User: The target is a putative acetyltransferase from Alphaproteobacteria: MHIAIADIADPGVRDLAAYHQREMYRASPPGTDFALDVSGLEKAGITIVGAWEEQSLIAIGALKRLPEGQAELKSMRTHPDHLGKGAASAILEALIAMAAQEGFDRLSLETGTAEAFQPAIKLYTKRGFERGDAFSEYVNGPHNQCYHLDLTA

The starting minibinder is: HDDDDDDDEEDEEAEKEFKRLLKTMEKLAEVFFERAEDDDEDPEETMETLLSIFMLMLEVFMRRMKKR

Backbone model:
């Protein structure tokens, strides 16, 4: 598969980002979903990475840059017709590498606690992310949790 | 406090960034080939994916050098 910086102006990228937002809304209790919409992904400090197979977009993920040596993993979504191809893992490695290369101290994420979120949590914990304190504007609670990967090693 | 013998601070920062790029690429390769071995993945497909990420990382590096 081919990993590259994606442009939110690309219709395929926009469609997959919108799908991600709908799925996060569906899977989260009211007021507990923090998925970015398309306009949120257009903001400065956000880089989108895509995975393509034979010119088909099969997954996306985003890096959001935060103050004080922190970066946030956002908008991780595999296209439903392309599950099980390792695309999420490849995008995760690209985003980790990008954050490390840019000199960030830590890569963090916020995710839900329901069963729908468990496959992603397994991906993150297998890669070495650890559950920890809330960051940015998030709070930990019965429906929200935060994970962190130390990049200074 | 004490500087190196080299007065060109921009060259020192560029060298530091380049060393970080190479170290990051090395770690990434280790992750990819360790997984390919564990999951019995096709080495050619693994290499294709890894090279595309290397190209992405080079693009990021070049953008940062232009900004200074």
């Amino acid at each position: 598969m081919h990993i590259a910086i994606a442009d939110i102006a690309d219709p395929g990228v926009r469609d997959l980002a919108a799908y991600h937002q709908r799925e996060m809304y569906r899977a989260s209790p009211p007021g507990t979903d923090f998925a970015l919409d398309v306009s949120g992904l257009e903001k400065a400090g956000i880089t989108i990475v895509g995975a393509w197979e034979e010119q088909s977009l099969i997954a996306i993920g985003a890096l959001k840059r935060l103050p004080e040596g922190q970066a946030e993993l956002k908008s991780m979504r595999t296209h439903p017709d392309h599950l099980g191809k390792g695309a999420a893992s490849a995008i995760l490695e690209a985003l980790i590498a990008m954050a490390a290369q840019e000199g960030f101290d830590r890569l963090s994420l916020e995710t839900g606690t329901a069963e729908a979120f468990q496959p992603a949590i397994k991906l993150y914990t297998k890669r070495g992310f650890e559950r920890g304190d809330a960051f940015s504007e998030y709070v930990n609670g019965p429906h929200n949790q935060c994970y962190h990967l130390d990049l200074t090693a | 406090h004490d500087d190196d013998d080299d007065d060109d601070e921009e060259d020192e920062e560029a060298e530091k960034e380049f060393k970080r790029l190479l170290k990051t690429m090395e770690k990434l390769a280790e992750v990819f080939f360790e997984r390919a071995e564990d999951d019995d993945e096709d080495p050619e497909e693994t290499m294709e994916t890894l090279l595309s990420i290397f190209m992405l990382m080079l693009e990021v590096f070049m953008r940062r050098m232009k900004k200074r």

Where do they meet?

Reply: Binder helix 1 lies along the target helix spanning Ser89 to Glu102. Binder helix 2 covers that helix and the target's first strand, Met1 to Ile5. All structures and outcomes here are computed predictions, untested by experiment.

User: Is the K23W, T24A, K27I variant a stronger or weaker binder?

Reply: Stronger, as predicted, so it becomes the parent for further mutations. Trp23 rests on target Ala100 and Ala153, which lysine hardly reached. Position 24 shifts from target Ala97 to Gln101, and position 27 loses its hydrogen bond to target Ala153. No single mutation can take the credit.

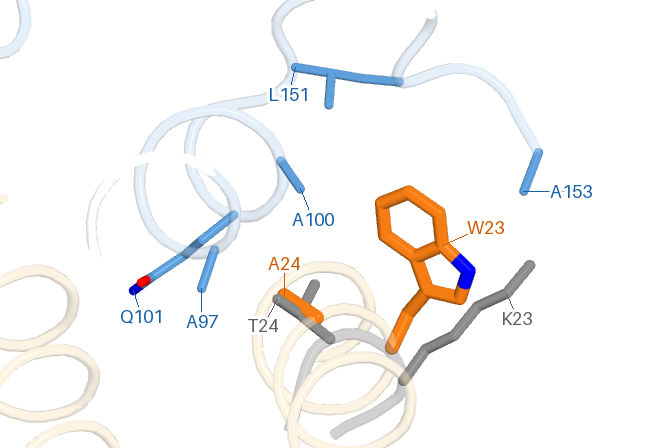
T24A and K23W near target Ala97, Ala100, Gln101 and Ala153, with old side chains gray, new ones orange and target residues blue. In every panel, a dashed line is a polar contact in that particular model; some don't hold up in repeat predictions, and the text doesn't count them.

User: What is the net effect of R20N with M57Q?

Reply: No predicted change in binding, so the parent stays. Asn20 loses arginine's hydrogen bond to the target's Gln101 backbone, and Gln57 leaves target Ala97. Both contacts seem dispensable, though new packing by binder Ala24 may compensate.

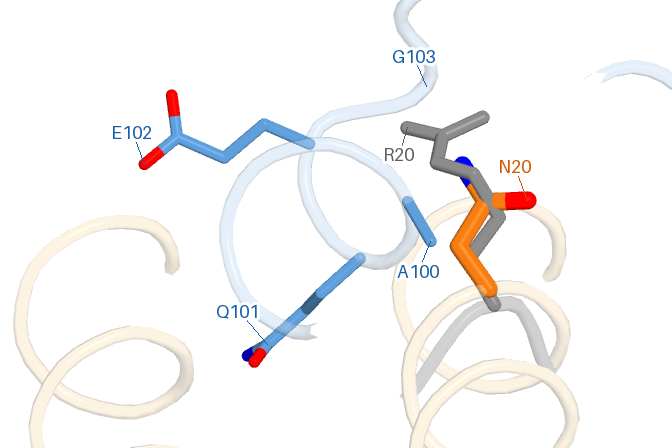
R20N beside target Gln101, Glu102 and Gly103.

User: How do F32I and E59L change affinity?

Reply: They are predicted to lower it sharply. Position 32 loses target Glu93, and position 59 loses target Ile5. The shorter, branched replacements may lack the necessary reach.

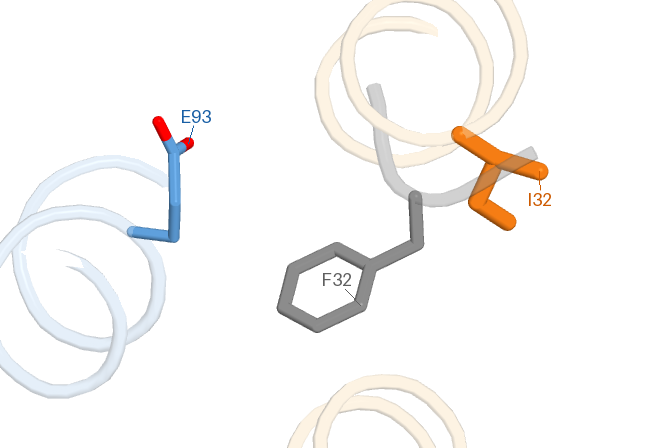
F32I beside target Glu93.

User: Is the W23I, E48I, T49W variant stronger or weaker?

Reply: Weaker, by prediction. Trp49 trades threonine's hydrogen bond to the target's Met1 backbone for packing against Met1, Ala90 and Glu93. Ile23 only grazes the target, and position 48 remains marginal. Added bulk may be a poor substitute for that bond.

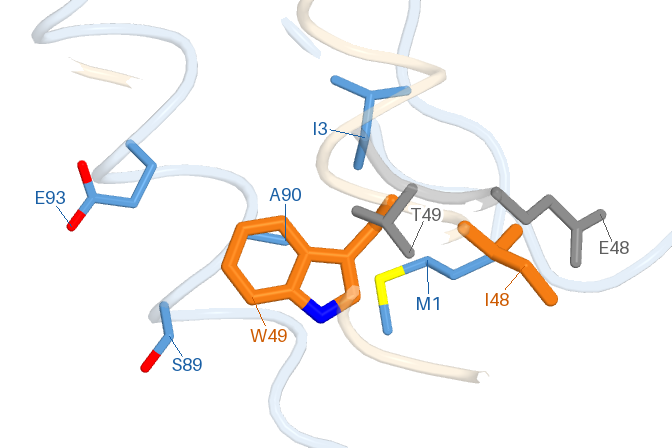
T49W and E48I near target Met1, Ala90 and Glu93.

User: What is the net result of I53T and R64H?

Reply: A predicted loss of binding. Thr53 keeps target Ala94 but loses Ile3, while His64 touches target Glu102 without arginine's salt bridge. Either reduced hydrophobic cover or the missing charge pair could be responsible.

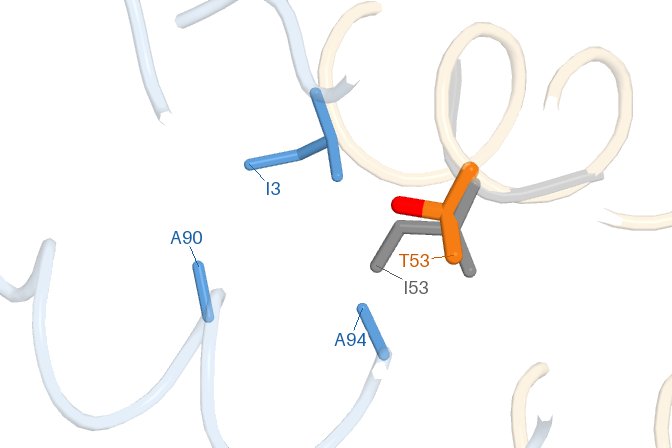
I53T among target Ile3, Ala90 and Ala94.

User: What do L21Y, R35L and F61K do to affinity?

Reply: Computed affinity falls steeply. Leu35 cannot reproduce arginine's hydrogen bond to target Ser89 or its salt bridge to Glu93, a plausible cause. However, Tyr21 also loosens contact with target Gln101, while position 61 stays peripheral.

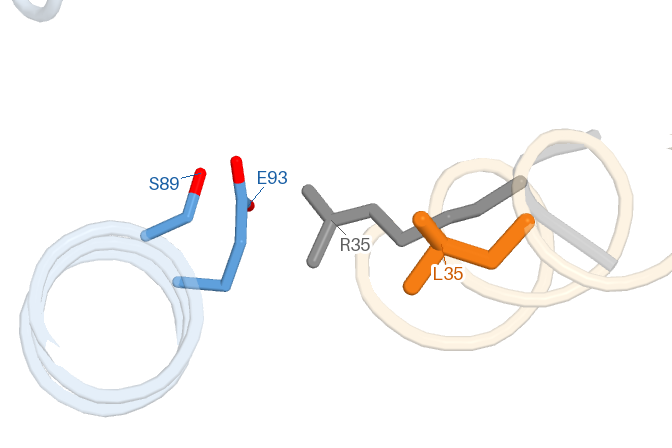
R35L beside target Ser89 and Glu93.

User: Does the L28Q, V31F, R64Y variant bind more strongly or more weakly?

Reply: Much more weakly, in the prediction. Gln28 adds hydrogen bonds to target Glu93, and Phe31 reaches target Arg127. But Tyr64 loses target Glu102, and binder Arg35 loses its polar links. The new contacts apparently cannot replace those salt bridges.

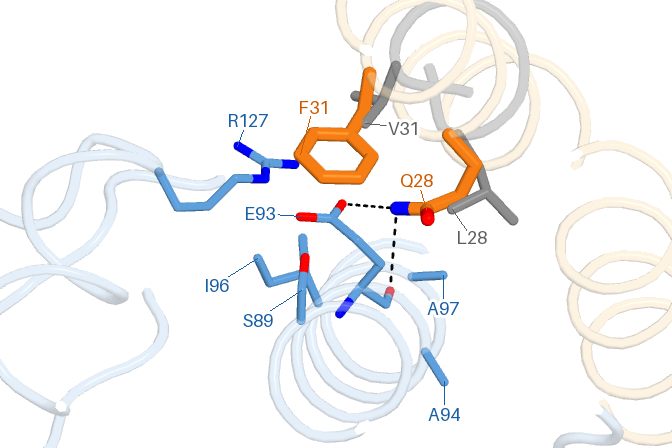
L28Q and V31F near target Glu93, Ala97 and Arg127.

User: On balance, what do D5M and W23K do?

Reply: Predicted binding is about the same, and the parent stays. Binder position 5, in a loop, has no lasting contact either way. Lys23 gives up tryptophan's packing on target Ala100 and Ala153, suggesting that the earlier gain owes more to T24A or K27I.

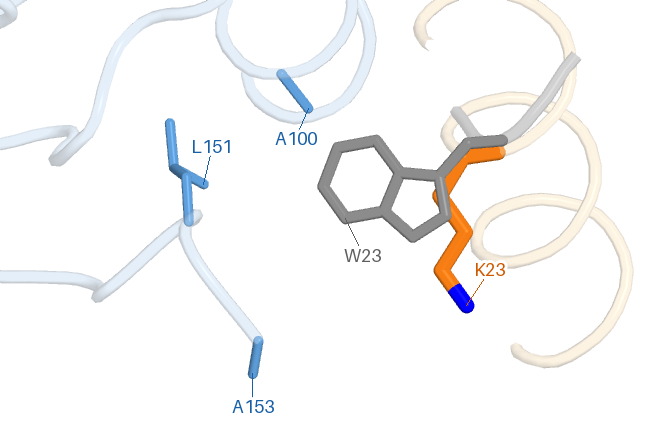
W23K near target Ala100, Leu151 and Ala153.

User: How does affinity respond to V31Q, V60D and R63K?

Reply: It is expected to drop. Val60 sat against target Met98, Gln101 and Glu102. Aspartate bonds to Gln101 but puts negative charge beside Glu102, and binder Arg64 loses its salt bridge. That probably outweighs Gln31's new hydrogen bond to target Arg127. Lys63 loses only a glancing contact.

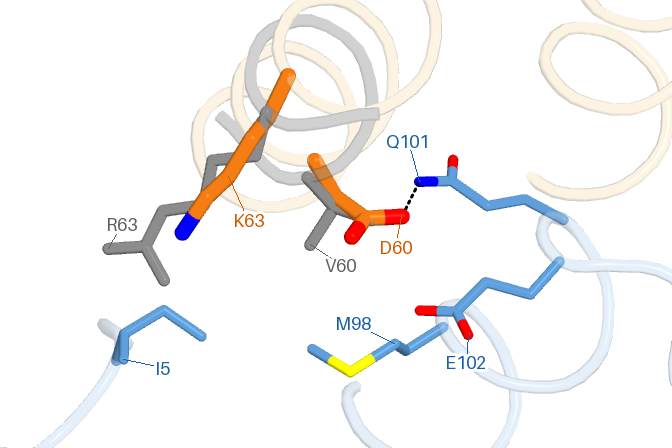
V60D and R63K near target Ile5, Met98, Gln101 and Glu102.

User: Stronger or weaker with W23R, E59K and R63K?

Reply: Weaker, as modelled. Arg23 merely brushes the surface tryptophan covered, and neither lysine holds target Ile5. Since lysine is tolerated at binder position 23, losing Glu59's packing is a likelier cause.

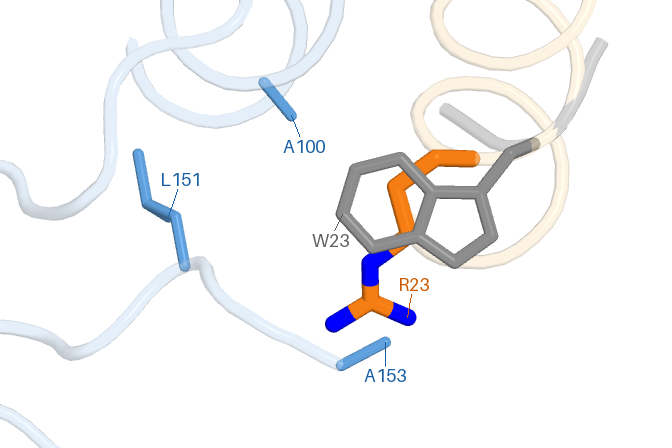
W23R near target Ala100, Leu151 and Ala153.

User: What is the overall effect of V31R, F32K and F61K?

Reply: A large predicted loss of binding. Arg31 still touches target Glu93, but Lys32 does not, and binder Arg35 loses its bonds to target Ser89 and Glu93. Clustered positive charges may displace Arg35. Position 61 remains at the fringe.

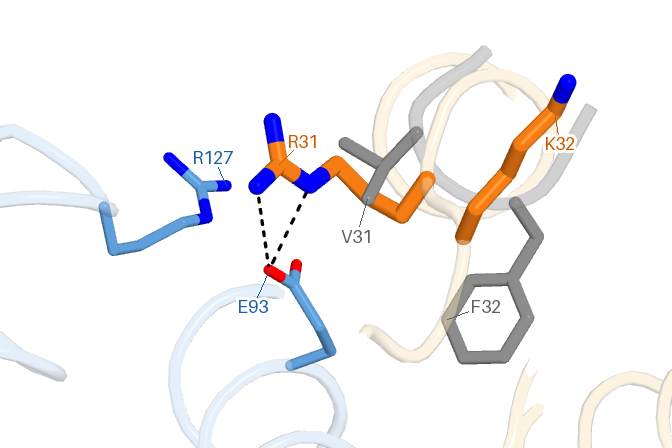
V31R and F32K near target Glu93 and Arg127.

User: How do V31A, E59D and R64N affect affinity?

Reply: They lower it, by prediction. Ala31 keeps target Glu93, but Asp59 scarcely reaches target Ile5, and Asn64 loses target Glu102. Binder Arg35's salt bridge also disappears. Side-chain length appears to matter here.

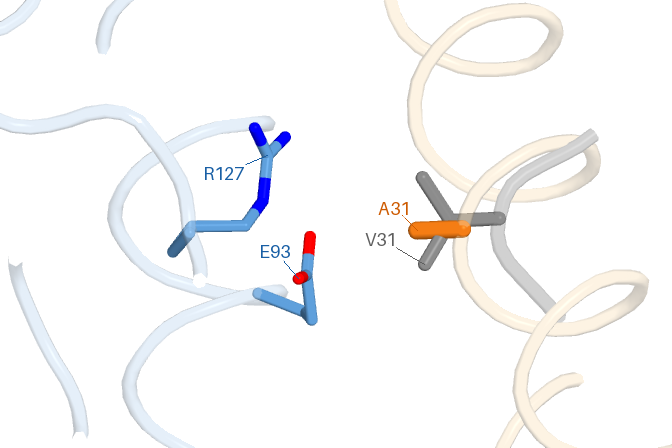
V31A near target Glu93 and Arg127.

User: Is the R20S, S52E variant stronger or weaker than the parent?

Reply: It is predicted to be weaker. Ser20 loses the hydrogen bond to target Gln101, though Asn20 did so without apparent cost. Glu52 keeps serine's bond to target Ile3 and adds one to His2, yet binder Leu21, Leu28 and Phe32 lose their contacts. A longer residue at 52 may shift the binder.

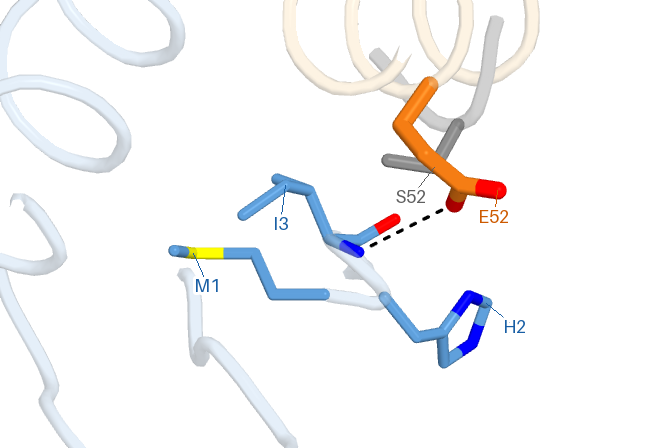
S52E beside target Met1, His2 and Ile3.

User: What is the net effect of E45R and M57H?

Reply: A loss in computed binding. Arg45 turns repulsion from target Glu53 into a salt bridge, and His57 adds hydrogen bonds to the target backbone at Ala94 and Met98. Binder Leu21 loses target Gln101, but overall the contacts do not explain the result.

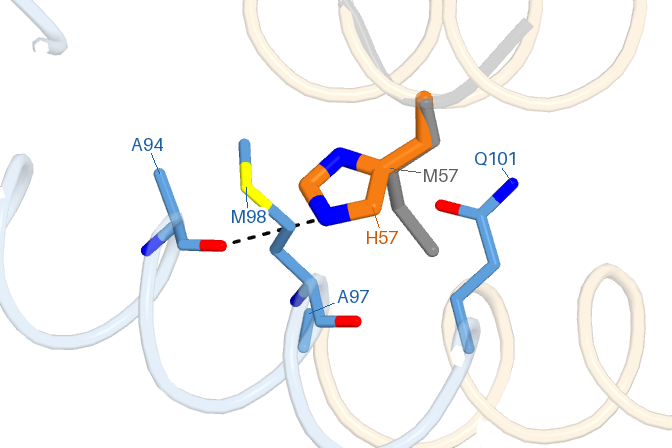
M57H among target Ala94, Ala97, Met98 and Gln101.

User: How do L28V and V31I change affinity?

Reply: They are predicted to raise it, making this variant the parent. Val28 draws back from target Glu93, while the larger Ile31 stays against it. Redistributing hydrophobic bulk may improve the fit, although no new interaction clearly accounts for the gain.

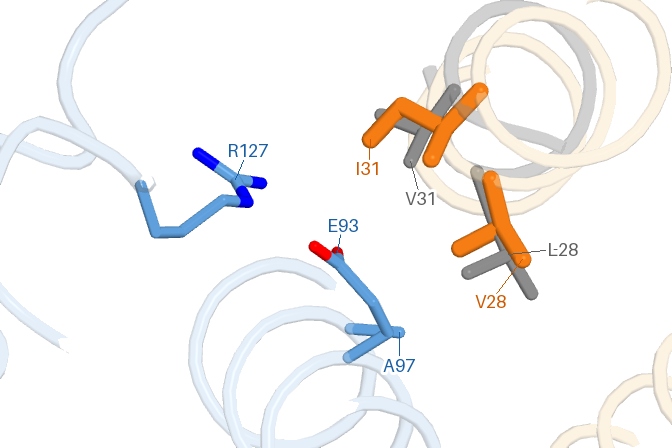
V31I and L28V near target Glu93, Ala97 and Arg127.

User: Do S52Q and R64Y make this parent stronger or weaker?

Reply: Far weaker, as modelled. Gln52 adds a hydrogen bond to target His2, but binder Thr49 loses its bond to target Met1, and binder Leu56 leaves target Ile3. Tyr64 forfeits the salt bridge to target Glu102. Both mutations may contribute.

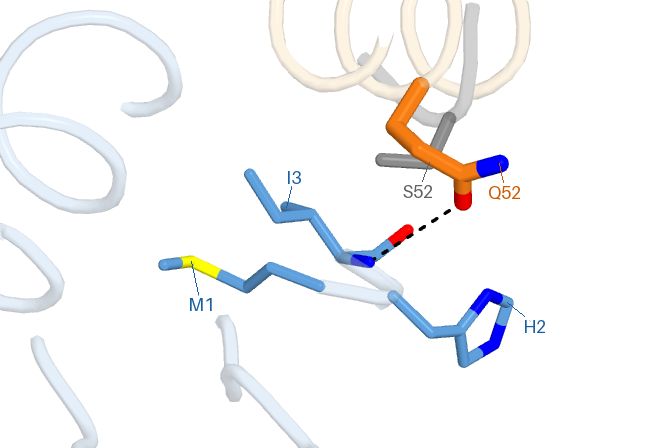
S52Q beside target Met1, His2 and Ile3.

User: Which design comes out best?

Reply: The one carrying K23W, T24A, K27I, L28V and V31I: HDDDDDDDEEDEEAEKEFKRLLWAMEIVAEIFFERAEDDDEDPEETMETLLSIFMLMLEVFMRRMKKR

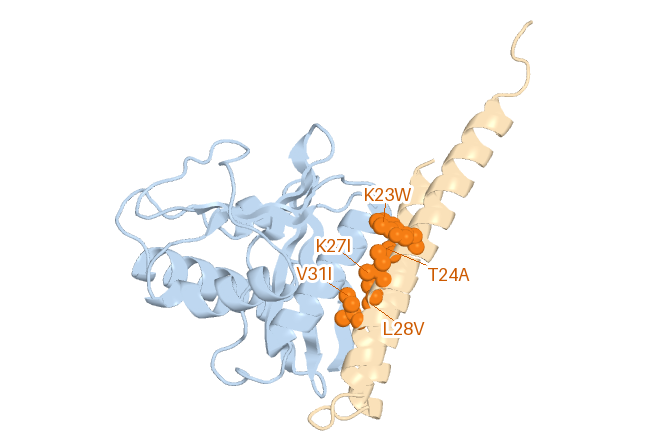
The final complex, with the target pale blue, the binder pale orange and mutated side chains as orange spheres.

User: What does this target want from a binder?

Reply: The predictions favor arginines at binder positions 35 and 64, pairing with target Glu93 and Glu102. They also favor hydrophobic cover: binder Ile53 and Leu56 over target Ile3 and its neighbours, Val60 against target Met98, and Ile31 and aromatic Phe32 along target Glu93. Small polar Thr49 and Ser52 bond to the target strand's backbone, while the longer Glu59 reaches target Ile5. Compact residues suit binder positions 24 and 28, and positions 20 and 23 look more tolerant.

Because the mutations come in groups, these individual roles are inferences. The predictions argue against replacing Arg35 or Arg64, crowding Arg35 with positive charge, placing an acid beside target Glu102, or enlarging binder positions 49 and 52. Extra hydrogen bonds bring no expected gain when established packing or salt bridges are lost along the way.